Researcher: How does a binder cover exposed hydrophobic side chains while also accommodating the acidic and polar groups around them? That is the problem posed by this mostly helical site on the HTH HARE-type domain of the probable DNA-directed RNA polymerase subunit delta from Macrococcus caseolyticus.

The target is: NSFIDLAYMALSEKGKEVNLYELIDEFKAIGNYSDEEVETRVVQFYTDLNTDGRFLSTGEYMWGLRDW

The starting minibinder is: PAFSLFSTPAGRRRLRRLAARIVDEEARDFADFLPGLLRRLGRSAGEAEALARRLRRQFREVMRRLAEDNPELFADKAERLAREEAQ

Modeller: Every structure and binding effect here is computed rather than measured. Each trial mutates the best design so far and is compared with it.

Researcher: Take M to L at position 63 and L to I at position 73. Better, worse or a tie?

Modeller: Worse, by prediction. On binder helix 2, M63 reaches the target's T47 and N50, whereas leucine keeps only T47. On helix 3, I73 merely grazes the target's T51, which leucine covers. Both replacements are hydrophobic, so shape is the likely problem, though either could be responsible.

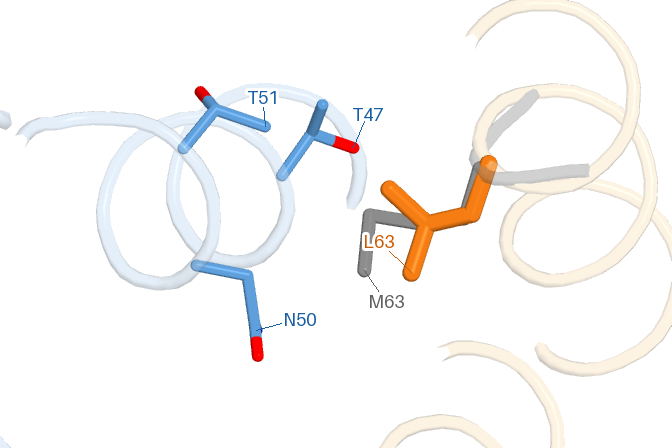
M to L at position 63, with the old side chain gray, the new one orange, and target T47, N50 and T51 blue. In every panel, a dashed line is a polar contact in that particular model; the description keeps to bonds found in a majority of the models.

Researcher: What is the effect of F to I at position 30 with Q to E at position 58?

Modeller: Neutral in the model, so neither is kept. On binder helix 1, F30 spans the target's V42, V43 and Y46, and the smaller isoleucine retains just Y46. Position 58 still meets target V43. New contacts, including binder L34 against target V42, may compensate.

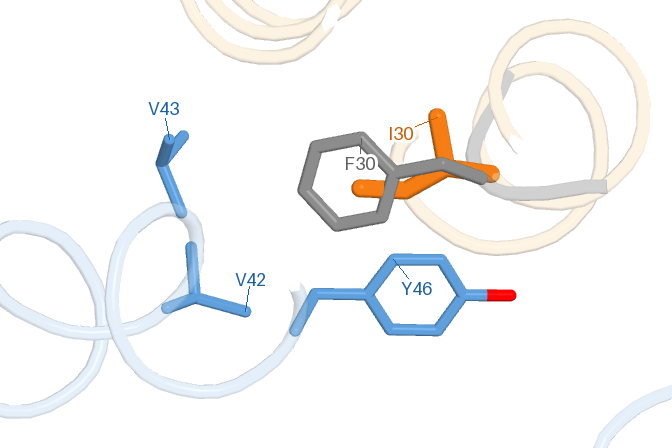
F to I at position 30, beside target V42, V43 and Y46.

Researcher: True or false: L to M at position 37 with R to W at position 80 would outperform the best design so far.

Modeller: False, they are predicted to tie. Methionine keeps the target's V42 but loses Y21 and I24, and tryptophan gives up arginine's contact with target L56. A new hydrogen bond from binder K77 to the target's F55 backbone may help offset this.

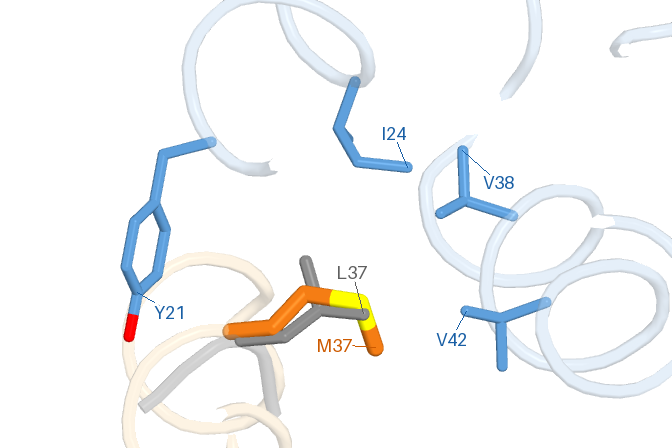
L to M at position 37, near target Y21, I24 and V42.

Researcher: How would you rate L to I at position 51 with K to R at position 77?

Modeller: Better, as computed, and both carry forward. On binder helix 2, I51 rests against the target's E39, which leucine only brushes. On helix 3, arginine turns lysine's simple contact with target N50 into a hydrogen bond. Its guanidinium is a good donor for such a polar patch, but the mutations' contributions can't be separated.

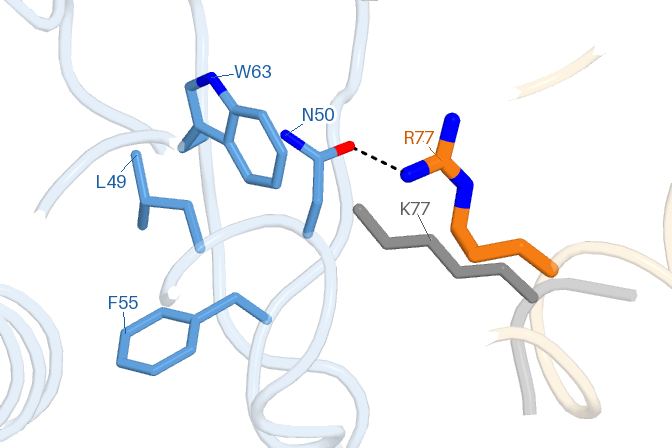
K to R at position 77, with target L49, N50, F55 and W63.

Researcher: What do F to I at position 33 and Q to M at position 58 do to binding?

Modeller: The predicted effect is neutral. Isoleucine loses the ring's contacts with target I24 and Y46 but keeps L20, Y21 and Y61, along with a backbone hydrogen bond to Y21, which may be enough. Methionine touches target V43 as glutamine does.

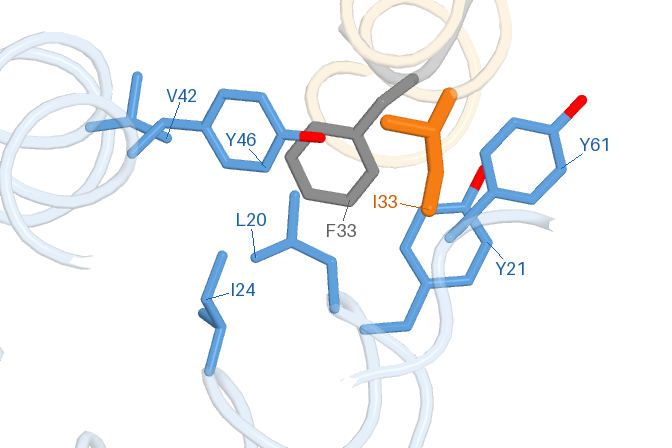
F to I at position 33, among target L20, Y21, I24, Y46 and Y61.

Researcher: Would P to S at position 9 beat the best design so far?

Modeller: No, a tie is expected. Neither residue makes a lasting target contact from this part of helix 1, which probably explains it.

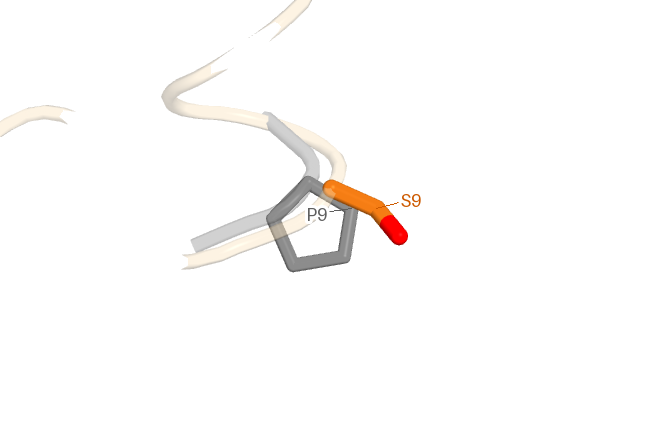
P to S at position 9, with no target residue close enough to show.

Researcher: Is V to E at position 62 better, worse or level?

Modeller: Level, in the prediction. Both side chains lie against the target's T47 from helix 2. Glutamate's methylenes may stand in for valine, while its charge gains no salt bridge.

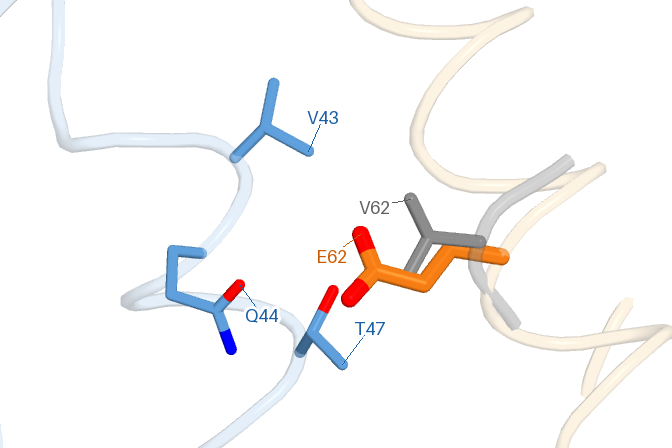
V to E at position 62, near target V43, Q44 and T47.

Researcher: What is the effect of E to Q at position 26 with Q to S at position 58?

Modeller: Neutral, as modelled. On helix 1, position 26 meets the target's N50 with or without its charge, while the short serine nearly loses target V43. Binder R77 gains hydrogen bonds to the target backbone, possibly balancing losses elsewhere.

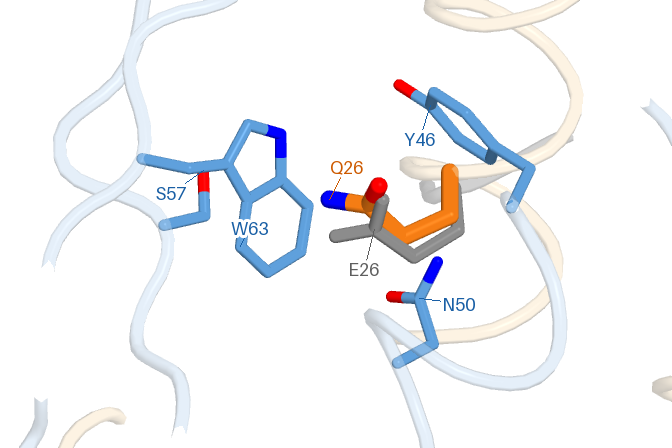
E to Q at position 26, beside target Y46, N50 and S57.

Researcher: True or false: L to V at position 55 with M to S at position 63 would come out ahead.

Modeller: False, predicted binding is far worse. On helix 2, valine keeps leucine's contact with the target's V43, but serine loses methionine's hold on target T47 and N50. Uncovering that surface is a plausible cause, although the smaller valine may contribute.

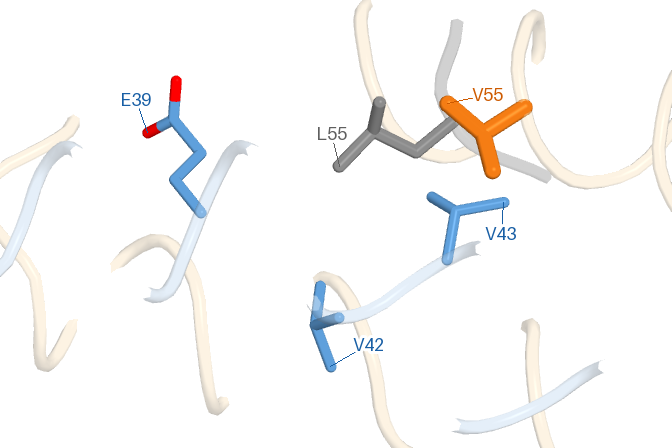
L to V at position 55, facing target E39, V42 and V43.

Researcher: Where do D to A at position 32 and D to F at position 76 leave the design?

Modeller: Better off, by prediction, and both are kept. On helix 1, alanine preserves the contact and backbone hydrogen bond with target Y61, a bond that needs no carboxylate. On helix 3, phenylalanine replaces a salt bridge to target R66 with packing. Aromatic rings often sit favorably against arginine, but either mutation could supply the gain.

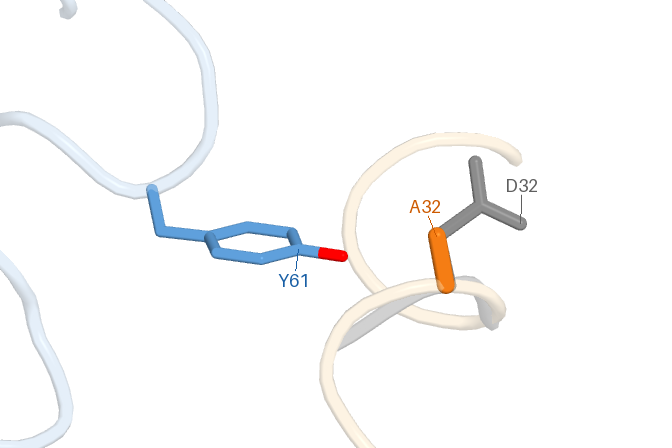
D to A at position 32, next to target Y61.

Researcher: What is the effect of F to Y at position 59 with M to R at position 63?

Modeller: Neutral, as computed. On helix 2, tyrosine keeps the ring's contacts with target V43, Y46 and T47 and adds a hydrogen bond to N50. Arginine leaves target T47, keeps N50 and hydrogen-bonds to T51. The new bonds may only repay lost packing and the cost of taking polar groups out of water.

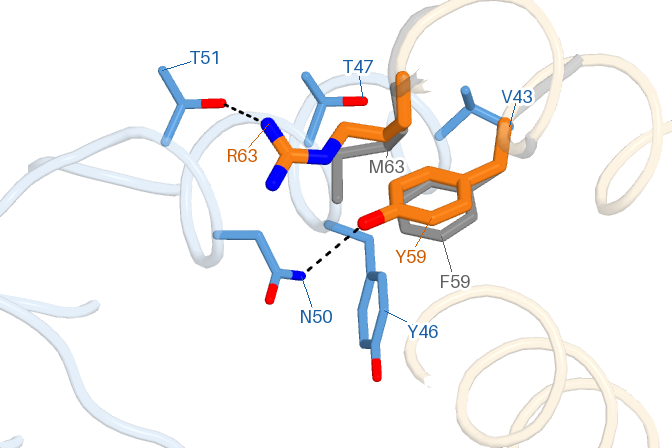
F to Y at position 59 and M to R at position 63, with target Y46, T47, N50 and T51.

Researcher: Would D to E at position 29 outperform the best design so far?

Modeller: No, they tie in the model. Despite its extra methylene, this helix 1 acid still only skims the target's Y46 and Y61.

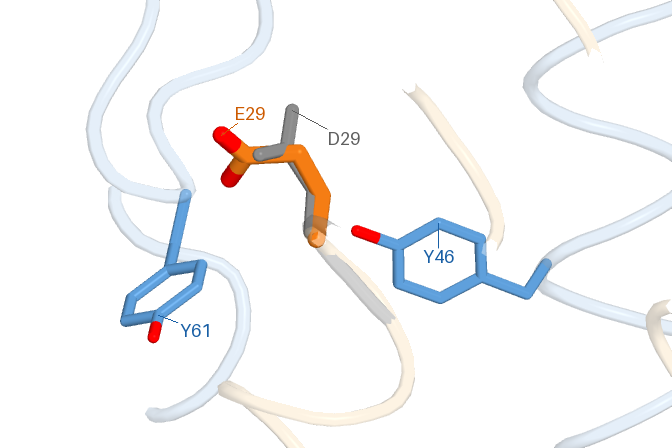
D to E at position 29, near target Y46 and Y61.

Researcher: Better, worse or a tie for D to I at position 29 with L to Y at position 37?

Modeller: A predicted tie. Isoleucine settles against the target's E60 and Y61, and tyrosine keeps target I24 while trading V42 for Y21 and V38. Binder F33's backbone hydrogen bond moves from target Y21 to Y61, so the interface seems to rearrange without net benefit.

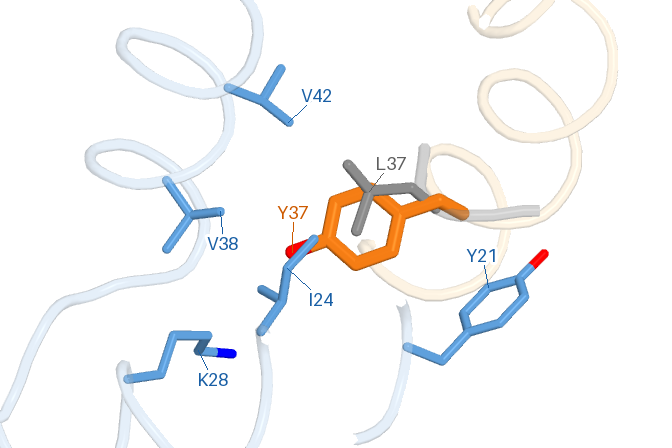
L to Y at position 37, among target Y21, I24, V38 and V42.

Researcher: What effect does E to D at position 26 have?

Modeller: A positive one on predicted binding, so it carries forward. Both acids touch the target's N50, while binder M63 shifts from target N50 to T51. The shorter side chain may fit more easily, but the contacts don't clearly explain the gain.

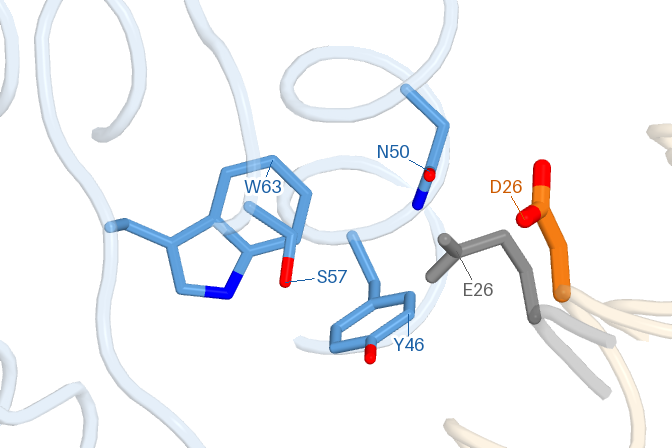
E to D at position 26, with target Y46, N50, S57 and W63.

Researcher: True or false: L to M at position 55 with M to Y at position 63 would improve on that.

Modeller: False, it is expected to underperform. Binder M55 adds target E39 to V43, and binder Y63 adds target N50 to T47 and T51. However, binder I51 and D26 lose E39 and N50 respectively, so the new side chains may be displacing their neighbors.

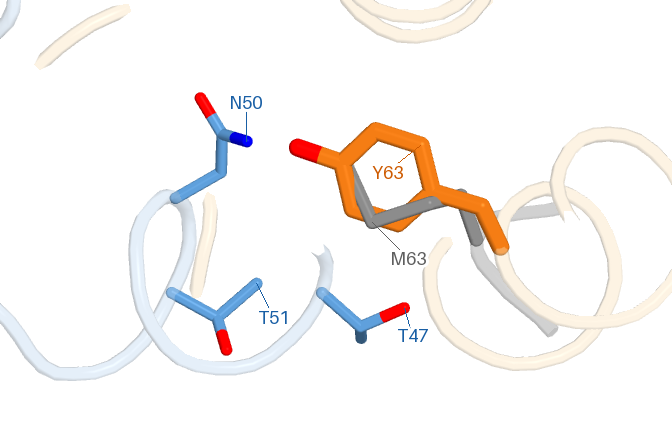
M to Y at position 63, against target T47, N50 and T51.

Researcher: Would you call D to E at position 29 with F to L at position 76 better, worse or a tie?

Modeller: A tie, as modelled. Glutamate brushes the target's S57 and Y61 as well as Y46, but settles against none of them. Leucine keeps only a faint version of phenylalanine's contact with target R66, while binder F74 regains target T51. The ring at position 76 therefore seems dispensable, at least in this combination.

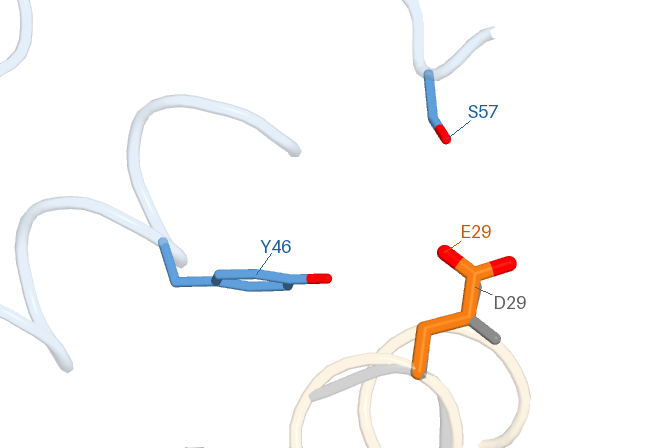
D to E at position 29, near target Y46 and S57.

Researcher: What is the effect of L to Y at position 41?

Modeller: Negative, in the prediction, so leucine stays. On helix 1, it lies against the target's D35, V38 and E39. Tyrosine exchanges E39 for target K28. Binder R54 also loses its salt bridge to target E39, although binder R43 gains one to target E36. The larger ring may disturb the fit at this acidic edge.

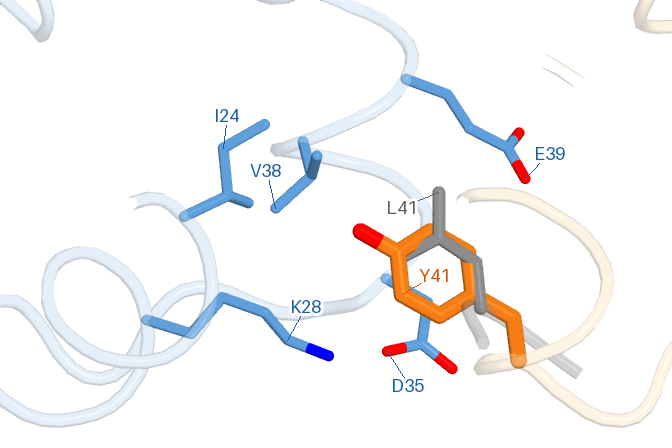
L to Y at position 41, with target K28, D35, V38 and E39.

Researcher: Which design is best overall?

Modeller: The one carrying D26, A32, I51, F76 and R77. It is predicted to bind far better than the starting design, and its interface is modelled with confidence.

Its sequence is: PAFSLFSTPAGRRRLRRLAARIVDEDARDFAAFLPGLLRRLGRSAGEAEAIARRLRRQFREVMRRLAEDNPELFAFRAERLAREEAQ

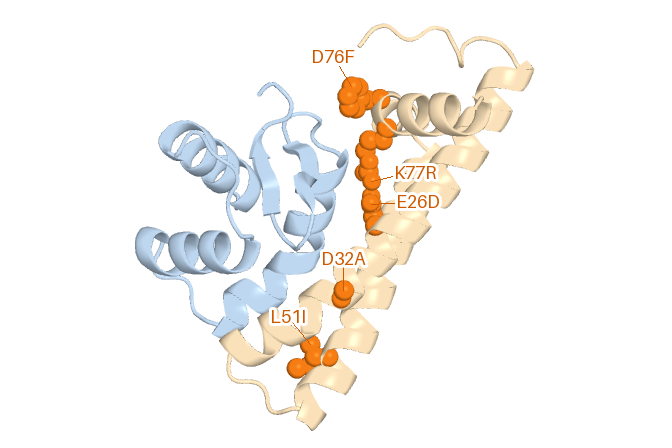
The whole complex, with the target pale blue, the binder pale orange and the side chains that differ from the start as orange spheres.

Researcher: So what does this target want from a binder?

Modeller: The predictions favor a hydrophobic center. Binder F30, F33 and L37 cover target L20, Y21, I24, V42, V43, Y46 and Y61, while binder L55, F59 and M63 extend that cover to target T47 and T51. Other sizeable hydrophobic or aromatic side chains at positions 30, 33, 37 and 59 appear tolerated, though each is seen only alongside a second mutation.

Around that center, arginines suit the acidic and polar groups: binder R40 pairs with target D25, binder R43 and R54 pair with target E39, and binder R77 hydrogen-bonds to the backbone of target N50. The predictions also prefer aspartate to glutamate at position 26, and favor binder I51 with R77 and A32 with F76 as pairs.

They argue against tyrosine at position 41 and for caution at position 63. Variants with leucine, serine or tyrosine there all fare worse, and the one with arginine only ties. That suggests a long, flexible side chain fits best, although each of those variants carries another mutation.